Fitting a nanobody to a peptidoglycan binding-like domain

The chemical problem at this site was how to cover greasy helical side chains while also satisfying the polar backbone of an exposed strand, with charged residues close by. The target was a peptidoglycan binding-like domain-containing protein from the Parcubacteria group, possibly just one domain of it. Every structure and binding effect here was a computed estimate, and none was measured.

Target sequence: MDFFGDDVKKKSYETRLIPHEWREDIFRPGSANKDILSLQAALIIEGFYPPAGNSLNECPMSGNFGACTEKAVKAFQKKYGIMPQSGYVGEKTRSKLNELYKK

Starting nanobody: QVQLVESGGGLVQAGGSLRLSCAASERNFIIVRMGWFRQAPGKEREFVAAILWRRGITDYADSVKGRFTISRDNNKNTISLQMNSLKPEDTAVYYCAARAFVFEDGTVLLGLHWGQGTQVTVSS

The predicted pose of the binder on its target:
Amino acid sequence: MDFFGDDVKKKSYETRLIPHEWREDIFRPGSANKDILSLQAALIIEGFYPPAGNSLNECPMSGNFGACTEKAVKAFQKKYGIMPQSGYVGEKTRSKLNELYKK
Amino acid sequence: QVQLVESGGGLVQAGGSLRLSCAASERNFIIVRMGWFRQAPGKEREFVAAILWRRGITDYADSVKGRFTISRDNNKNTISLQMNSLKPEDTAVYYCAARAFVFEDGTVLLGLHWGQGTQVTVSS
């Protein structure tokens, strides 16, 4: 398998993750991968991802919403006084994320 | 700013060995995979070897399998390429490449980054 084969002729190949606008809530696994990747990037900037005691090997930047992401979202919600601290991205959490990371 | 710095190139006789290293010198850089490409004069840049950072899964071009070994060393954001049984056909500029997240000036980009290259010359 050639991990870089499709990109070998390009000097750069970029996908912008931040700034980002979250237009939908993220209540469960299976949300859009790009929204989750940008969420994980924001949580890294905030210092909550990977969660304390974990590494990026245990908690990859995968675009999958798992236990690591849930734990980091709870920390985000606690920092910004968002209730409930559900660990999922509802309207209040999405609004705060867009306030901080949308253009 | 993200910089990839290669080292370890040089002149070696056929059948010999060299070890290349590549380090990312920036702290706002989270690696997905790193690898090596090479370009001989008058030829297109070709894939040599890569490692998926998280799982350590390696991949090699058929022309180097069994002779080259890519590894991640104990220092983070550094890879090495052990090149054994070198042939004149391995003569090329070897480029380090990384696919990585870059955190810069309020942006985060997932991109592909290249080093400046290191010359490997294998004489008969």
């Amino acid at each position: 398998m050639d991990f870089f084969g499709d990109d070998v002729k390009k000097k750069s190949y970029e996908t912008r993750l931040i700034p980002h606008e979250w237009r939908e809530d993220i209540f469960r696994p299976g949300s859009a991968n790009k929204d989750i990747l940008s969420l994980q990037a924001a949580l890294i900037i905030e210092g909550f991802y990977p969660p304390a005691g974990n590494s990026l090997n245990e908690c990859p930047m995968s675009g999958n919403f798992g236990a690591c992401t849930e734990k980091a979202v709870k920390a985000f919600q606690k920092k910004y006084g968002i209730m409930p601290q559900s660990g999922y991205v509802g309207e209040k959490t999405r609004s705060k994320l867009n306030e901080l990371y949308k253009k | 700013q993200v910089q990839l710095v290669e080292s370890g190139g040089g002149l070696v006789q056929a059948g010999g060995s060299l070890r290349l290293s590549c380090a990312a010198s920036e702290r706002n850089f989270i690696i997905v995979r790193m690898g090596w490409f090479r370009q001989a004069p008058g030829k297109e840049r070709e894939f040599v070897a890569a490692i998926l950072w998280r799982r350590g899964i390696t991949d090699y071009a058929d022309s180097v399998k069994g002779r080259f070994t890519i590894s991640r060393d104990n220092n983070k954001n550094t890879i090495s390429l052990q090149m054994n049984s070198l042939k004149p056909e391995d003569t090329a500029v070897y480029y380090c490449a990384a696919r990585a997240f870059v955190f810069e000036d309020g942006t985060v980009l997932l991109g592909l980054h290249w080093g400046q290259g290191t010359q490997v010359t294998v004489s008969s």

Numbering runs sequentially along each chain, not by an antibody scheme. In the starting model, the nanobody's CDR3 ran along target strand Y13 to I18 and reached the helix bearing L37, A41, I44 and I45. Its framework and other loops met target F3, F4 and V8, and the loop around L56. All mutations were in the nanobody, and each candidate was built on and compared with the reference, meaning the best design up to then.

In the V108→I/G111→S/L112→N candidate, predicted binding was far weaker than in the starting design. These CDR3 positions lay along the target strand. V108 had made backbone hydrogen bonds with target L17 and I18, while L112 bonded to Y13 and lay against F4 and D7. No reliable placement emerged for the variant, so the damage could not be traced to one mutation.

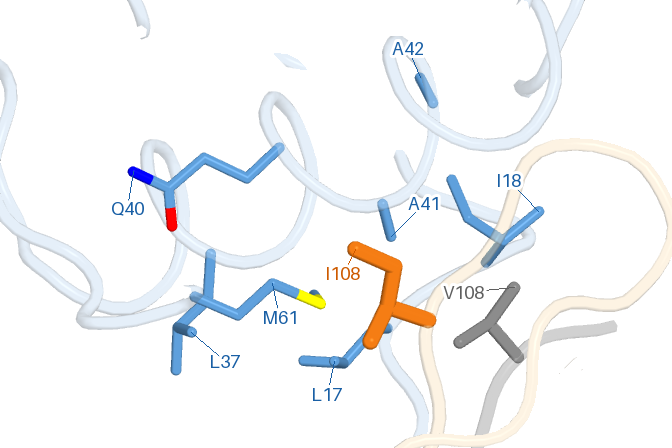
V108→I near target L17, I18 and A41, with the variant laid onto the earlier pose, the old side chain gray, the new one orange and target residues blue. These views use one predicted model apiece and draw its polar contacts as dashes; the description keeps to bonds found in a majority of the models.

The modeled complex suggested that R33→K/R99→W left binding about unchanged. In CDR1, lysine kept arginine's contact with target F3 and F4 and added a hydrogen bond to the F3 backbone. In CDR3, tryptophan gave up a hydrogen bond to the target Y13 backbone but rested against F4, D7 and Y13. Gains and losses may have canceled, and the reference stayed.

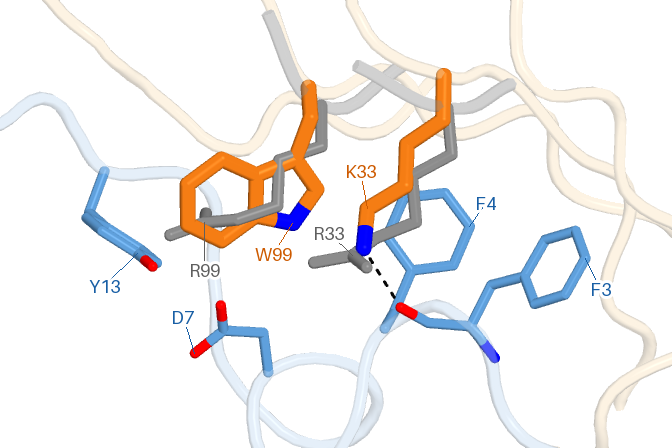
R33→K and R99→W with target F3, F4, D7 and Y13.

With R33→H/G106→R, the complex was predicted to be more stable. Histidine hydrogen-bonded to the target F3 backbone and stayed against F3 and F4, plausibly a good setting for a flat ring, while nanobody L52 also reached F3. R106 in CDR3 only grazed target I18, P19 and L100. Lysine at 33 had made the same bond without a net gain, so that bond alone was an incomplete explanation. Both mutations were carried forward.

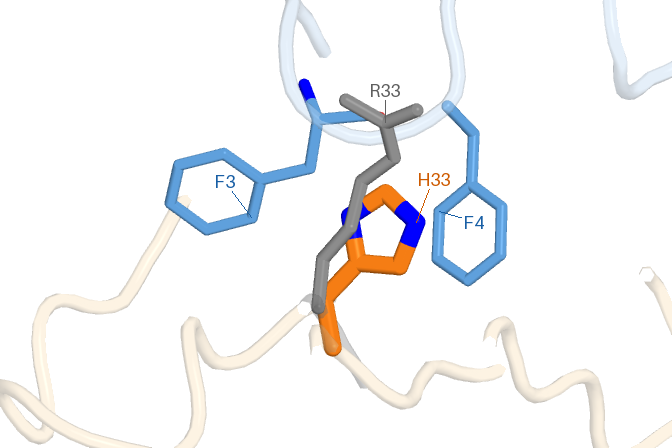
R33→H beside target F3 and F4.

In the F101→Y/F103→V/H113→Q candidate, the computed bond with the target was much weaker than in the reference. The two CDR3 phenylalanines had covered target L17, L37, I44, I45 and M61. The tyrosine reached only I44 and M61, the valine held no lasting contact, and the glutamine largely left target E14. Shrinking one ring and adding a hydroxyl to the other probably spoiled the fit to this oily patch.

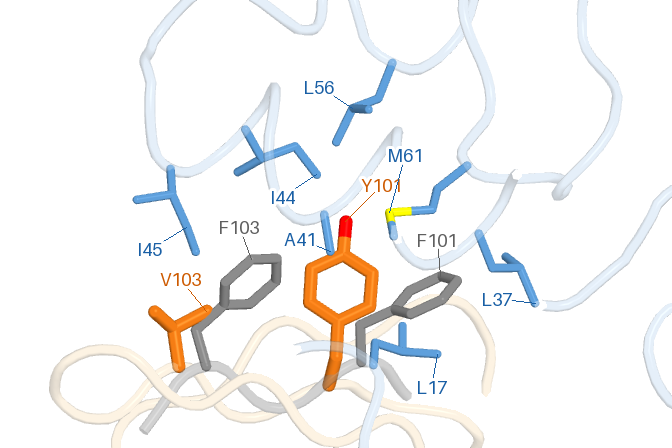
F101→Y and F103→V among target L17, L37, I44, I45 and M61.

Modeling suggested that G35→M/R106→L/G111→Y greatly loosened binding, and it gave no dependable pose. The glycines had only brushed the target, G35 at F4 and G111 at Y13 and E14, and R106 had been peripheral too. Replacing two glycines with bulky residues could have caused crowding, but such light contacts did not identify a cause.

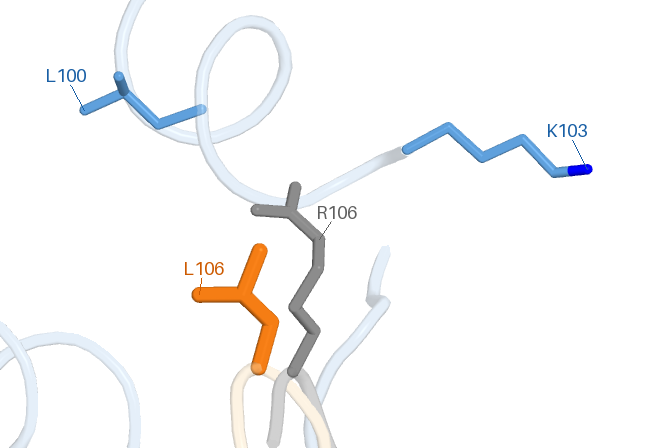
R106→L with target L100 and K103.

Once the nanobody acquired L109→F/L110→R, the complex was expected to be more stable. Phenylalanine kept the contacts with target E14 and R16 and added T15, perhaps because a broad ring covers more strand surface. Arginine preserved both the backbone hydrogen bond to target T15 and the contact with L17, which its long hydrocarbon stem could plausibly supply. The pair entered the reference together.

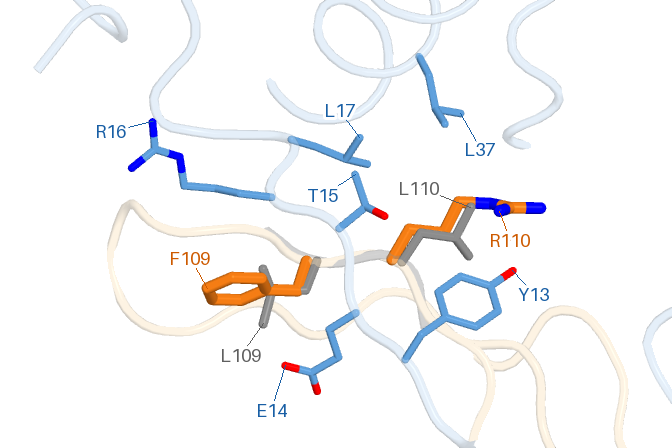
L109→F and L110→R along target Y13 to L17, with L37.

In the V108→I/L112→N candidate, predicted binding fell far below the reference, and the complex could not be placed with confidence. V108 had been nestled among target L17, I18, A41 and I45, and L112 against F4, D7 and Y13. With position 111 untouched this time, the serine was evidently not needed for such a loss. Extra bulk at 108 and polarity at 112 both remained suspects.

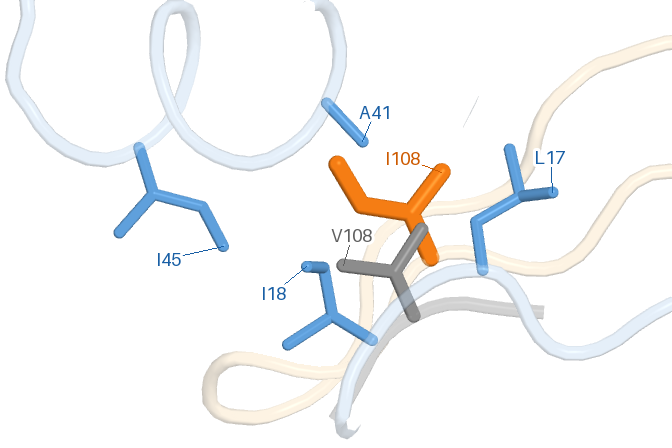
V108→I among target L17, I18, A41 and I45.

The modeled complex suggested that V108→I/L112→D also loosened binding sharply. Both positions kept their backbone hydrogen bonds, but isoleucine lost its side-chain contact with target L17 and A41. Aspartate gained a hydrogen bond to target Y13 while abandoning F4 and D7, unsurprising for an acid offered an aromatic ring and another acid. Strand pairing apparently could not make up for poorer side-chain fit.

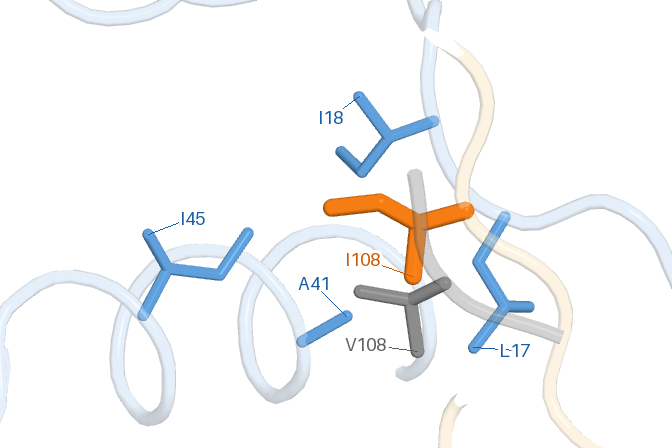
V108→I with target strand residues L17 and I18 and helix residues A41 and I45.

Given F103→Y/V108→L, the complex was predicted to be far less stable, with no trustworthy pose. F103 had lain on target I44, I45 and M61, and V108 shared I45 with it. Both mutations look conservative, but a hydroxyl and an extra carbon may have been too much for a close-fitting nonpolar surface.

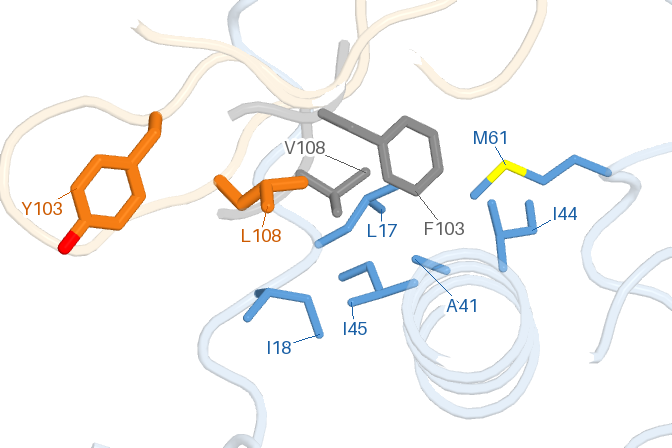
F103→Y and V108→L with target L17, I18, A41, I44, I45 and M61.

In the A50→P/R106→K/G111→D candidate, the modeled bond was again much weaker. Proline in CDR2 lost alanine's contact with target F3 and F4. R106 had by now been hydrogen-bonding to the target L100 backbone and leaning on target Y101, and lysine did neither. Aspartate put a negative charge beside target E14, where repulsion was likely. Any of the three could have contributed.

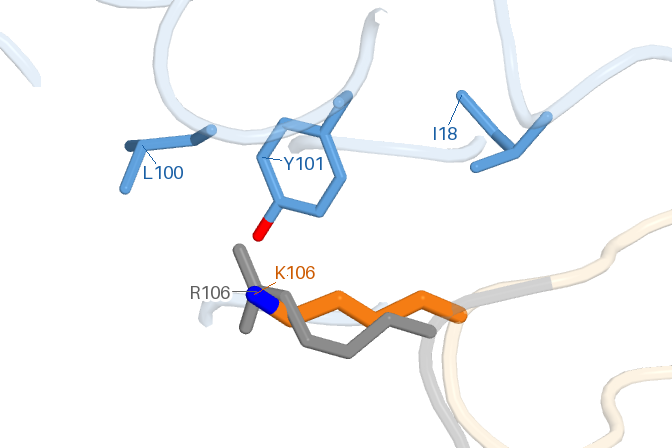
R106→K near target I18, L100 and Y101.

The prediction for I57→D/V108→W was a large loosening of binding, with no credible placement. I57 in CDR2 had hardly met target F3, whereas V108 sat between the target's strand and helix. Forcing tryptophan into a space that suited valine seemed the likelier problem, though the new acid was not tested alone.

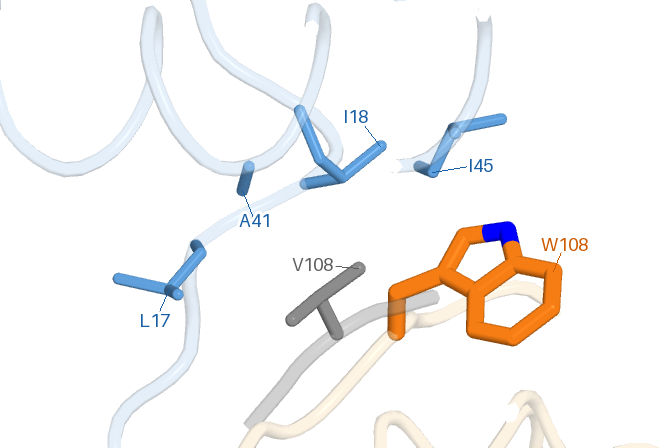
V108→W against target L17, I18, A41 and I45.

Assuming the CDR2 mutations R54→K/R55→W, the complex was expected to be less stable. Lysine touched target N57 and P60 but lacked the hydrogen bond that R54 had made with N57. Position 55 had no persistent target contact as either residue, so the tryptophan added no visible interface to offset that loss.

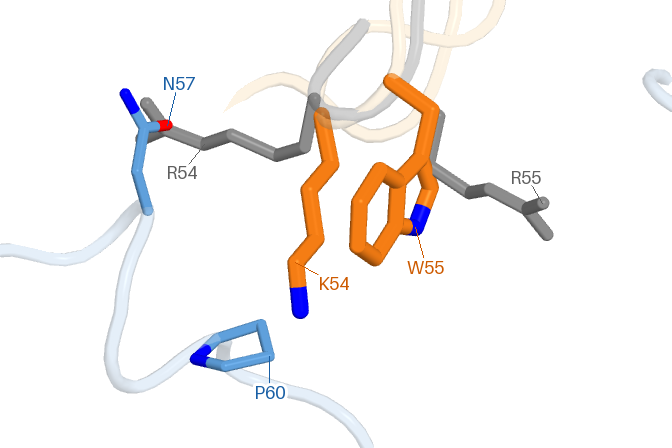
R54→K and R55→W near target N57 and P60, with the old binder laid onto the new pose.

In the I30→M/I57→Y/R106→V candidate, computed binding was far weaker and the pose was unresolved. I30 in CDR1 had rested on target L56, I57 had skimmed F3, and R106 had reached target L100 and Y101. Valine has no side-chain donor to replace arginine's hydrogen bond, but the other two mutations could have mattered as much.

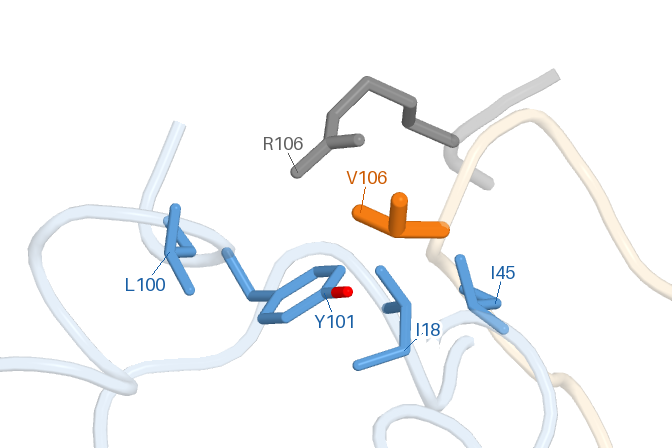
R106→V with target I18, I45, L100 and Y101, the variant laid onto the earlier pose.

The modeled complex suggested that A98→I/G111→L tightened binding. Like their predecessors, these CDR3 residues made only glancing contact, I98 with target F4 and L111 with Y13 and E14. Nanobody R106 and H113 even lost contact with target Y101 and E14, respectively. The contacts did not explain the gain, although replacing a flexible glycine might have steadied the loop. Both mutations were kept, and position 111 clearly had room for a side chain.

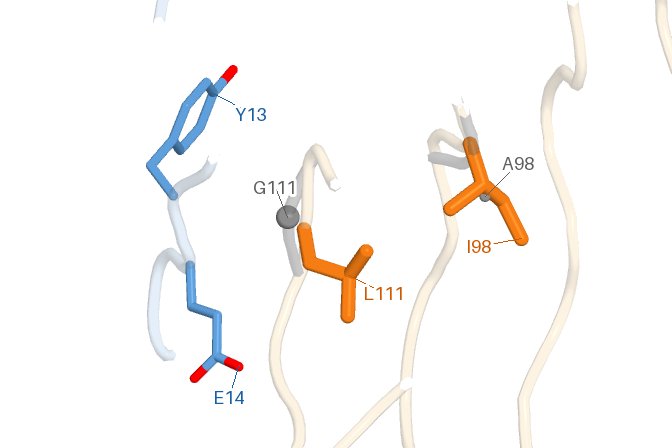
A98→I and G111→L, shown with target Y13 and E14.

With T107→G/V108→I, the predicted complex was much less stable. T107 had only brushed target I18 and P19, and glycine brushed I18 alone. Isoleucine kept the backbone bonds but shifted its contact from target L17 to I45, while nanobody F103 lost A41 and I45 and nanobody E104 approached the like charge of target E14. The larger residue may have displaced its neighbor, or the glycine may have slackened the loop.

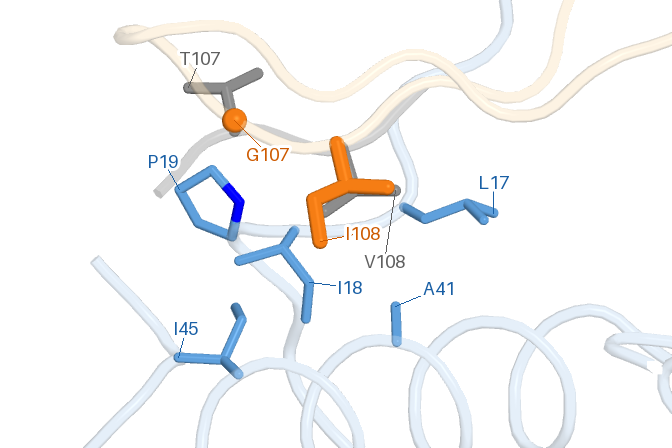
T107→G and V108→I with target L17, I18, P19, A41 and I45.

In the G35→S/L52→Y/L111→I candidate, the predicted bond was stronger than in the reference. Y52 in CDR2 met target F4 where leucine had met F3, and framework F47 joined it, although several contacts with F3 and V8 disappeared. I111 settled against target E14, while S35 had no regular target contact. Aromatic rings gathering around F4 offered a plausible reason for the gain. All three mutations were carried forward.

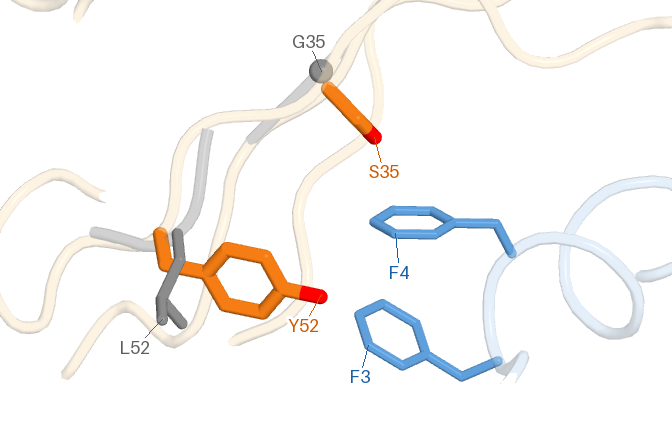
G35→S and L52→Y with target F3 and F4.

Modeling suggested that F101→L/R106→G loosened binding a great deal. Leucine moved off target L17 and L37 toward A41 and I44, keeping M61, and glycine gave up the contact with target Y101. The whole pose shifted, taking nanobody Y52 off target F4 and breaking the R54 hydrogen bond to N57. The ring at nanobody position 101 may therefore have helped to orient the entire binder.

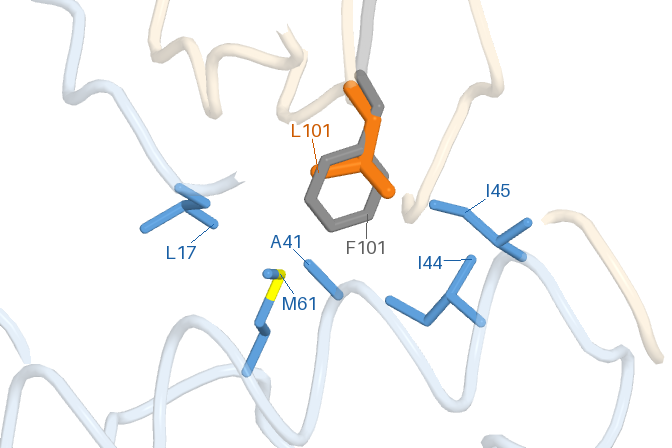
F101→L with target L17, A41, I44, I45 and M61, the old binder laid onto the new pose.

If the nanobody took on Y52→N/F103→Y, the complex was expected to be far less stable. Asparagine lost the contact with target F4, and tyrosine kept none of phenylalanine's hold on A41, I44, I45 and M61. Each change put a polar group where a ring had met a nonpolar surface, which probably cost the nanobody its grip on two separate patches.

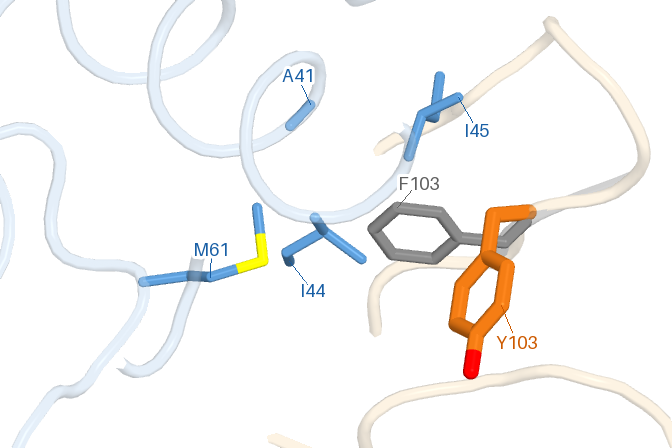
F103→Y beside target A41, I44, I45 and M61.

The best design overall was the reference established by G35→S/L52→Y/L111→I. Relative to the start it carried R33→H/G35→S/L52→Y/A98→I/G106→R/L109→F/L110→R/G111→I. Its predicted binding was far better, and its interface was modeled with confidence.

Final nanobody: QVQLVESGGGLVQAGGSLRLSCAASERNFIIVHMSWFRQAPGKEREFVAAIYWRRGITDYADSVKGRFTISRDNNKNTISLQMNSLKPEDTAVYYCAIRAFVFEDRTVFRILHWGQGTQVTVSS

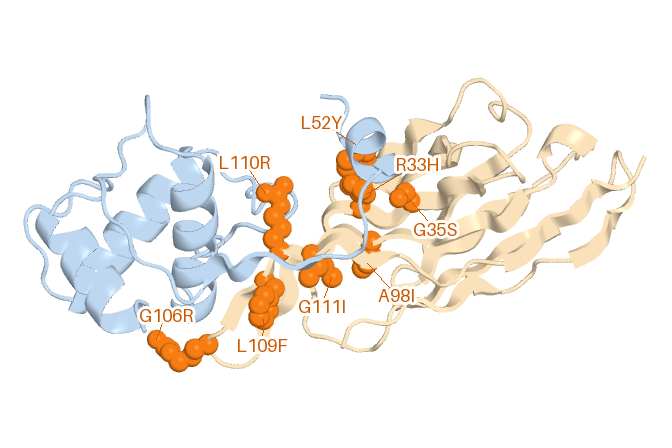
The whole final complex, with the target pale blue, the binder pale orange and side chains that differ from the start as orange spheres.

Mutations always came in groups, so the preferences at single positions remained inferences. The predictions favored a CDR3 paired by backbone hydrogen bonds to target Y13, T15, L17 and I18 through nanobody positions 112, 110 and 108. They favored a small valine at 108, leucine at 112, and phenylalanines at 101 and 103 over the hydrophobic surface of target L17, L37, A41, I44, I45 and M61. The strand accepted more change at nanobody 109 to 111, where phenylalanine, arginine and a branched aliphatic residue did well. Elsewhere, the predictions favored aromatic residues at nanobody 33, 37, 47 and 52 around target F3 and F4, with arginines at 54 and 106 reaching target N57 and Y101.

They argued against anything larger than valine at nanobody 108, smaller or hydroxyl-bearing replacements at 101 and 103, small polar residues at 52 and 112, and an acid facing target E14.